Side-chain substitutions in a minibinder against a bacterial phosphopantetheine-binding protein

The target, a bacterial phosphopantetheine-binding protein: MTADDIRQVVLRILGAIAPEADLAGLDPQANLRETLDLDSMDFLNFVIGLHRETGVDVPEADYAKLSTLAGTIDYLAGRGSAAKGGAR

The starting minibinder, 91 residues long: SAIIRLRLLLSTLQEFAKNPEIDREFTEKLISKTKLYLNKVEKDPSITDEEILNFVSSMTSKLMSQNREYFLRQYGIRFTLEDFLKSSHNQ

The target site combined acidic residues (Glu20, Asp37, Asp39, Asp42), nonpolar ones (Ala16, Ile17, Pro19, Met41, Leu44, Ile48) and the polar Asn45 and Arg52. All structures and changes in binding described here were computed, not measured. Each step altered the binder and was judged against the reference, the best design up to that point.

Step 1 applied Ser32Arg/Ser65Tyr to the starting design. Ser32 had no steady contact, and Ser65 only grazed target Met41. The resulting binder was predicted to grip more firmly and became the reference. Tyr65 packed against Met41, Arg32 brushed target Asp37, and the pose shifted, bringing binder Phe26 onto Met41 and binder Lys33 into a salt bridge with target Asp42. Aromatic cover for the methionine plausibly helped, although neither substitution was tested alone.

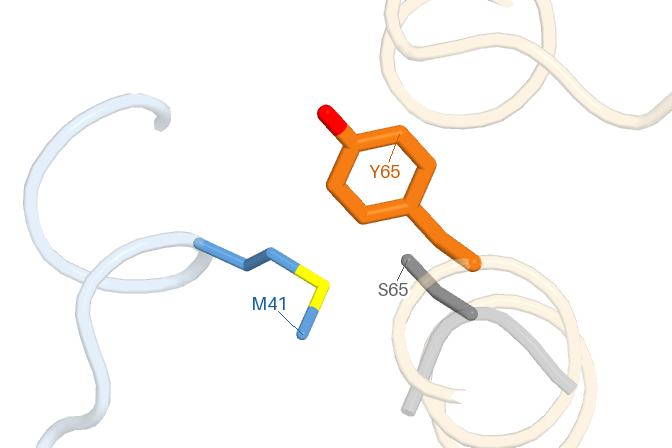
Ser65Tyr beside target Met41, with the old side chain gray, the new one orange and the target blue. Each close-up shows one of several predicted models, with close polar atoms joined by dashes; the text goes by what most predictions agree on, which may be fewer bonds.

Step 2 was Ser61Gly/His89Phe. Ser61 had no steady partner, while His89 lay against target Ile48. The pair produced a predicted gain in binding and was carried forward. Gly61 made no lasting contact, but Phe89 settled against target Ala16, Ile17 and Asn45. This largely nonpolar patch may suit a phenyl ring, though the glycine could also have contributed.

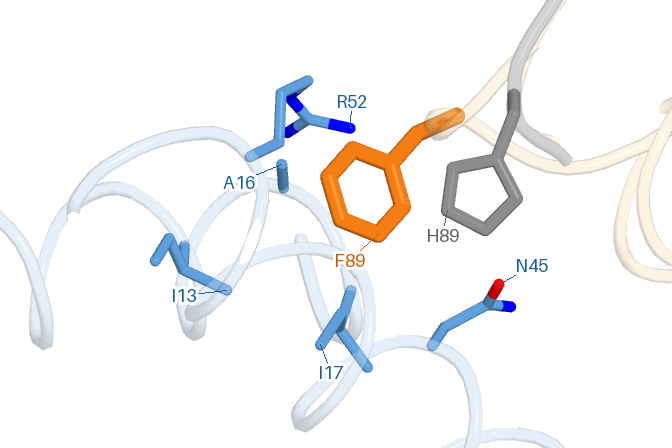
His89Phe near target Ala16, Ile17 and Asn45, with the old binder laid onto the new pose.

Step 3, Phe26Trp, enlarged a ring resting on target Asp39 and Met41. Predicted affinity stood below that of the reference. Tryptophan kept both partners, so the contacts did not explain the loss.

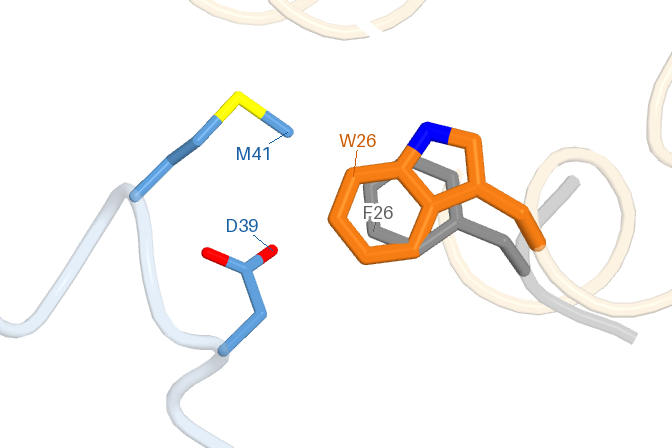
Phe26Trp beside target Asp39 and Met41.

Step 4, Leu85Ile, reshaped a side chain lying against target Leu44 and Ile48. The variant was modelled to grip about as firmly, and the reference stayed. Isoleucine met the same residues, suggesting that this patch accepted either aliphatic shape.

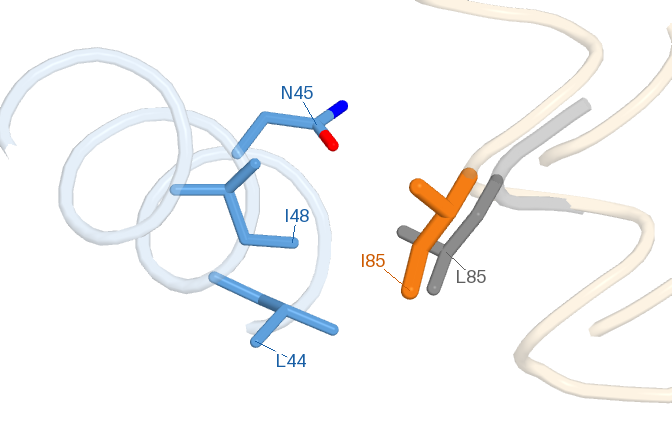
Leu85Ile beside target Leu44, Asn45 and Ile48.

Step 5, Ser88Gln, lengthened a loop residue hydrogen-bonded to target Asn45. It produced a large loss in computed binding. Glutamine kept the bond and added packing there, but binder Leu81 and Leu85 lost contact with target Leu44. The longer side chain may have displaced the neighboring helix.

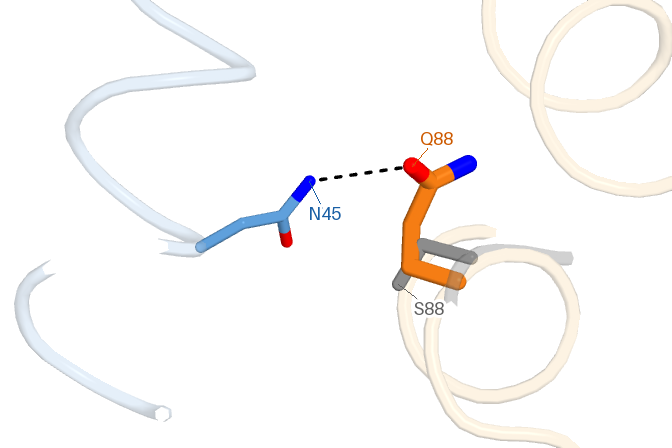
Ser88Gln beside target Asn45.

Step 6 was Lys62Arg. The lysine lay along target Asp39 and Met41 and formed salt bridges with Asp39 and Asp42. Predicted affinity fell far below that of the reference. Arginine kept the Asp42 bridge and reached the backbone of target Ile17, but gave up Asp39 and Met41, while binder Phe26 also left Met41. Positive charge alone was apparently insufficient.

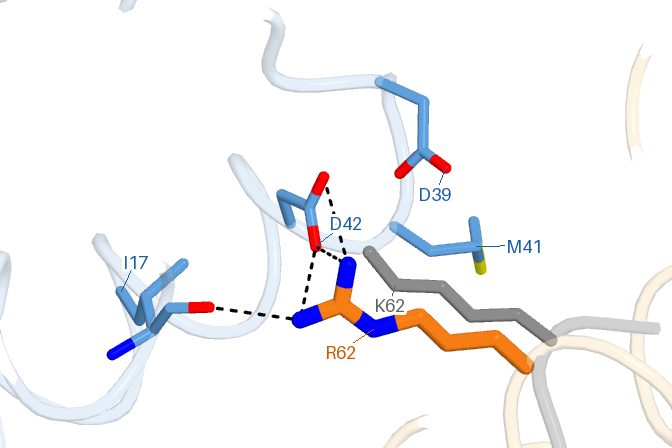
Lys62Arg among target Ile17, Asp39, Met41 and Asp42.

Step 7, Ser58Tyr, replaced a serine in helix 3 that had no steady contact. It yielded a binder expected to grip more firmly, which became the reference. Tyr58 packed against target Ile17 and hydrogen-bonded to Asp42 and Asn45, and binder Lys33 gained a bond to the backbone of target Leu36. The ring probably spanned a gap, carrying its hydroxyl to partners beyond serine's reach.

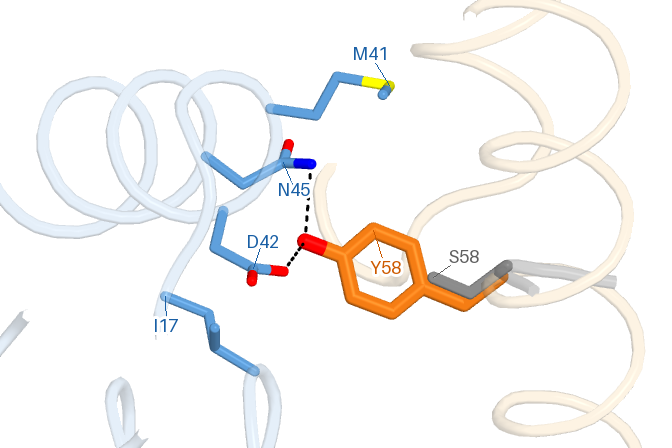
Ser58Tyr among target Ile17, Met41, Asp42 and Asn45.

Step 8, Phe26Lys/Tyr58Leu, replaced that tyrosine together with the ring covering target Asp39 and Met41. The pair produced a predicted loss in binding. Lys26 found no steady partner, and Leu58, lacking a hydroxyl, only skimmed target Ala16, Ile17 and Asn45. Losing either aromatic residue could have been responsible.

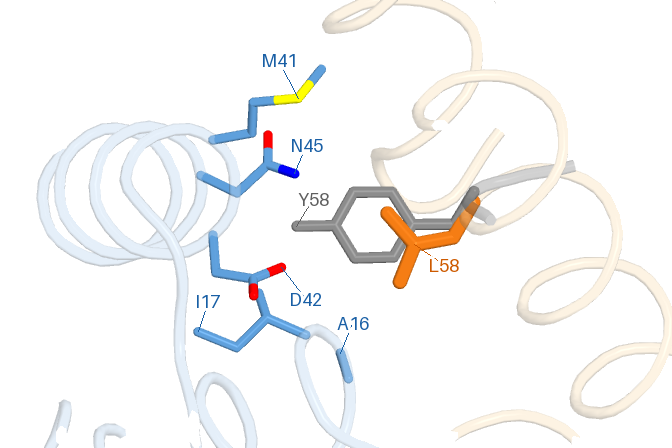
Tyr58Leu near target Ala16, Ile17, Asp42 and Asn45.

Step 9 was Lys33Gly/Phe84Tyr. Lys33, in helix 2, formed salt bridges with target Glu20 and Asp42 and bonded to the backbone of Leu36 and Asp37; Phe84 touched target Met41. Computed affinity stood far below that of the reference. Tyr84 added hydrogen bonds to target Asn45 and the Met41 backbone, but Gly33 scarcely reached Glu20. Loss of the lysine's network probably outweighed those additions.

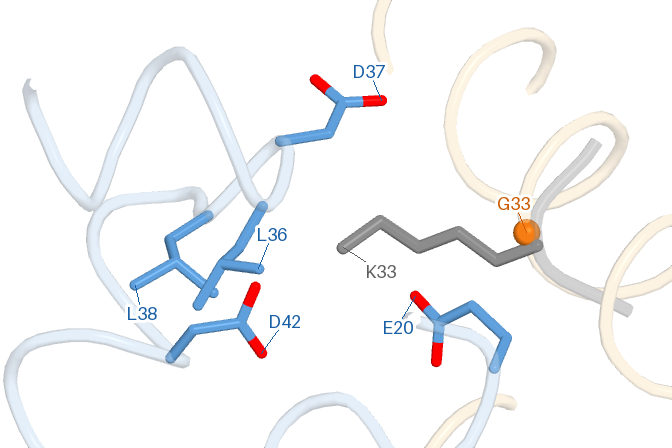
Lys33Gly near target Glu20, Leu36, Asp37 and Asp42.

Step 10, Ile77Leu, altered a loop residue with no steady target contact. The predicted grip was about as firm as before, and the reference was retained. Leucine likewise stayed clear of the target, which presumably made the exchange harmless.

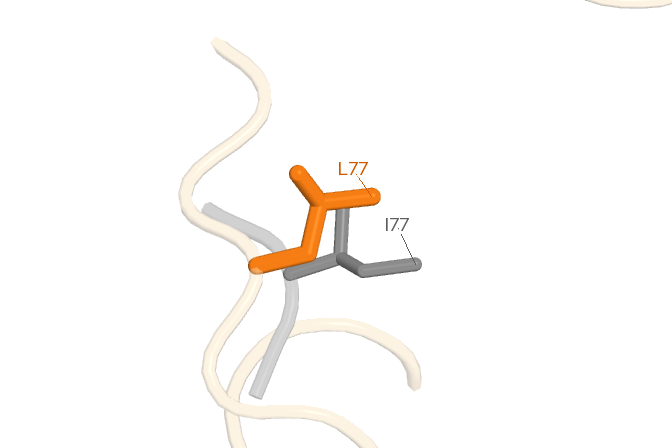
Ile77Leu, with no target residue close enough to be drawn.

Step 11, Lys33Val/Leu85Ser, changed the lysine bridging target Glu20 and Asp42 and the leucine on target Leu44 and Ile48. It produced a large predicted loss in binding. Val33 retained only packing against Glu20, and Ser85 merely brushed Ile48. Binder Lys29 moved its salt bridging from target Asp37 to Asp39 and Asp42, apparently without compensating.

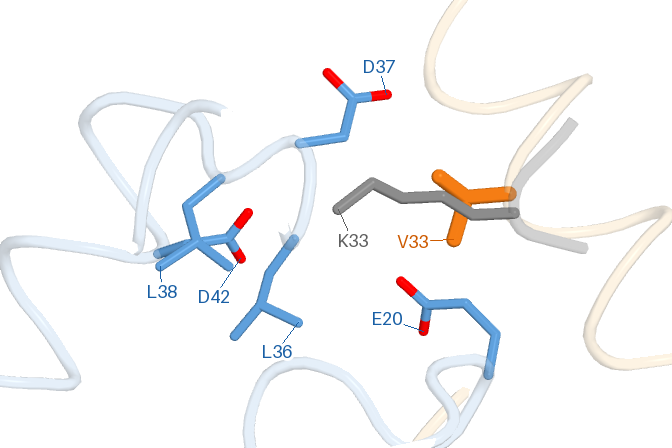
Lys33Val near target Glu20, Leu36, Asp37 and Asp42.

Step 12 was Tyr37Lys/Phe55Ser. Both rings rested on target Pro19, and Tyr37 also met Glu20. Modelled affinity dropped far below that of the reference. The replacements kept those partners and Lys37 bonded to the Pro19 backbone, but contacts rearranged elsewhere, with binder Tyr58 losing its bond to target Asn45. Proline packs well against aromatic faces, which lysine and serine probably could not imitate.

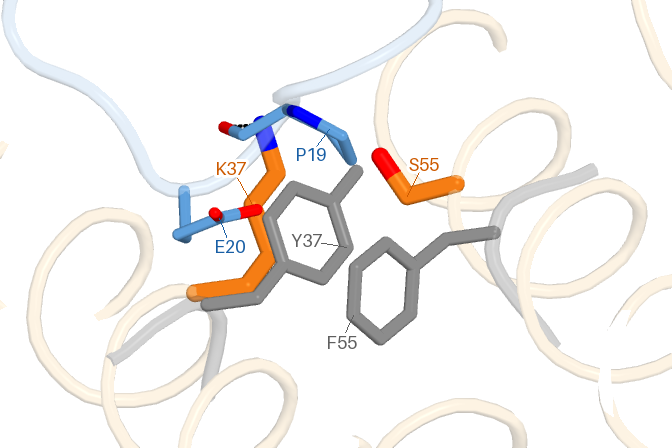
Tyr37Lys/Phe55Ser beside target Pro19 and Glu20.

Step 13 was Lys40His/Tyr58Ser. Lys40 bonded to the backbone of target Pro19 and Ala21, and Tyr58 engaged target Ile17, Asp42 and Asn45. This binder was predicted to grip less firmly than the reference. His40 turned to target Glu20, while Ser58 made no steady contact. Reversing step 7 could account for the decline, leaving the histidine's effect uncertain.

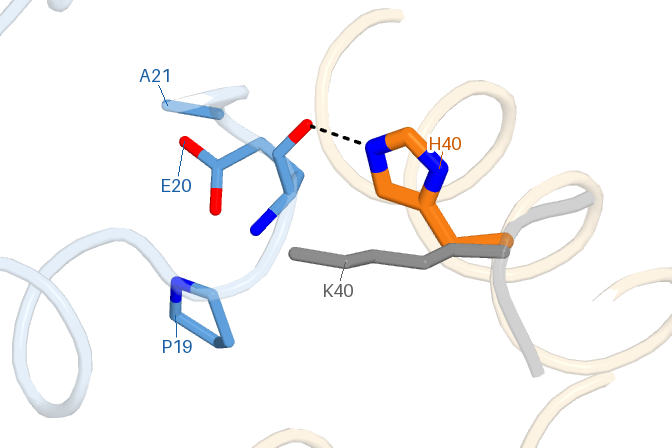
Lys40His beside target Pro19, Glu20 and Ala21.

Step 14, Phe26Ile/Leu85Ser, changed the ring on target Asp39 and Met41 and the leucine on target Leu44 and Ile48. The result was a large loss in computed binding. Neither new residue held a contact, and binder Ser88 lost its bond to target Asn45. Both side chains were probably too short to cover their patches.

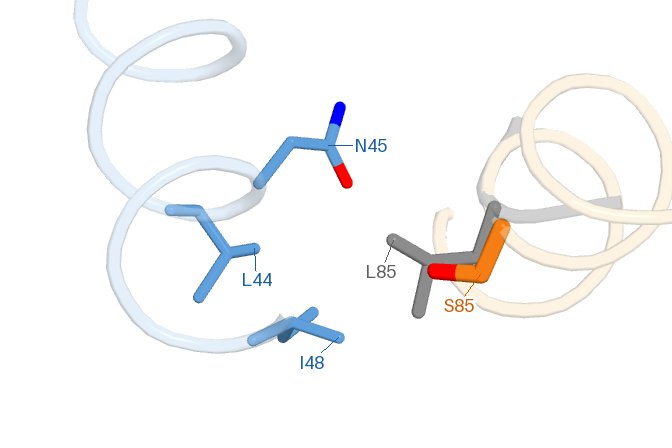
Leu85Ser near target Leu44, Asn45 and Ile48.

Step 15 was Lys62Arg/Asn90Arg. Lys62 bridged target Asp39 and Asp42, while Asn90 hydrogen-bonded to target Asn45 and Arg52 and lay against Ile48. Predicted affinity stood far below that of the reference. Arg62 kept both bridges this time, yet it and binder Phe26 again lost target Met41, suggesting that lysine's packing mattered. Arg90 had no steady partner, perhaps being repelled by Arg52.

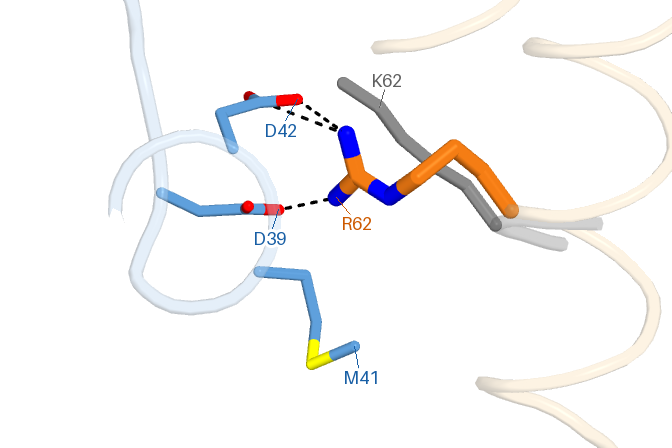
Lys62Arg beside target Asp39, Met41 and Asp42.

Step 16, Phe84Lys/Phe89Lys, replaced one ring on target Met41 and another on target Ala16 and Ile17. The variant was expected to grip less firmly than the reference. Neither lysine held on to the target, consistent with charged groups being poorly suited to these nonpolar surfaces.

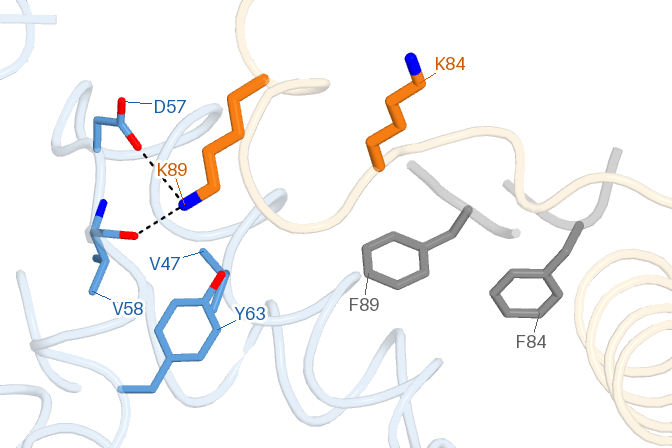
Phe84Lys/Phe89Lys with target Val47, Asp57, Val58 and Tyr63, the old binder laid onto the new pose.

Step 17 was Arg32Ser/Lys62Glu. Arg32 only grazed target Asp37, whereas Lys62 paired with target Asp39 and Asp42. The substitutions produced a large predicted loss in binding. The variant could not be placed reliably on the target, so its contacts were unknown, but repulsion between Glu62 and the aspartates was a plausible cause.

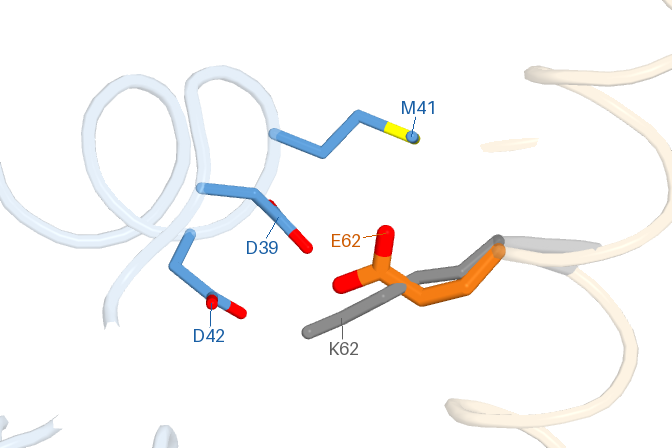
Lys62Glu near target Asp39, Met41 and Asp42, with the variant laid onto the earlier design's pose.

Step 18, Lys62Asn/Leu85Ile, changed the same bridging lysine and the leucine on target Leu44 and Ile48. Computed affinity lay far below that of the reference. Asn62 only brushed target Asp39, Met41 and Asp42, and Ile85 kept just Ile48. Because Leu85Ile alone had been neutral in an earlier reference, the short, uncharged asparagine was the likelier cause.

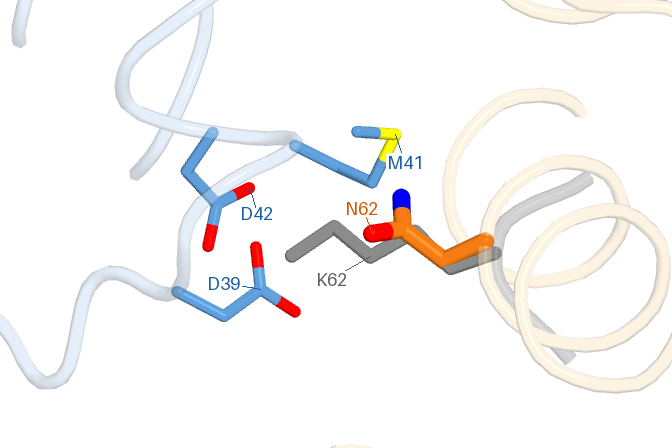
Lys62Asn near target Asp39, Met41 and Asp42.

The best design was therefore that of step 7, carrying Ser32Arg/Ser58Tyr/Ser61Gly/Ser65Tyr/His89Phe and predicted to bind far better than the start.

Its sequence: SAIIRLRLLLSTLQEFAKNPEIDREFTEKLIRKTKLYLNKVEKDPSITDEEILNFVSYMTGKLMYQNREYFLRQYGIRFTLEDFLKSSFNQ

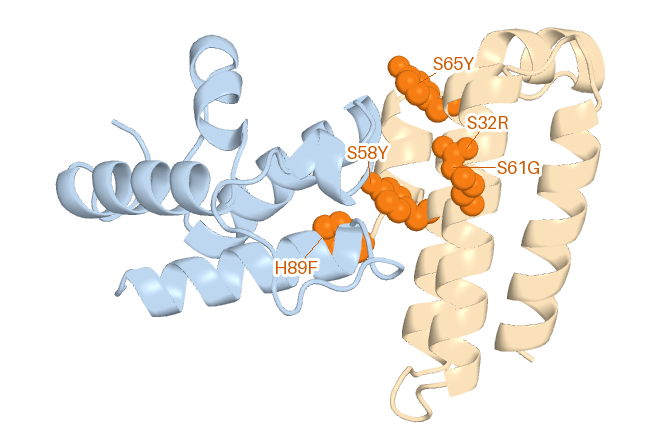
The final complex, with the target pale blue, the binder pale orange and side chains that differ from the start as orange spheres.

Against this target, the predictions favored lysines at binder positions 33 and 62, the first bridging target Glu20 and Asp42, the second Asp39 and Asp42. Around these they favored aromatic cover: binder Phe26, Tyr65 and Phe84 on target Met41, Tyr37 and Phe55 on target Pro19, and Phe89 on target Ala16 and Ile17. Position 58 was best served by tyrosine, which combined packing with hydrogen bonds, and position 85 by leucine or isoleucine. Compact polar residues, binder Ser88 and Asn90, suited target Asn45. Several of these preferences rested on paired substitutions only.

The predictions disfavored replacing either lysine, even with arginine at position 62, and putting small or charged residues over the nonpolar patches. Extra bulk was favored at position 58, where it created new contacts, but not as tryptophan at 26 or glutamine at 88, where the existing side chains already reached the target.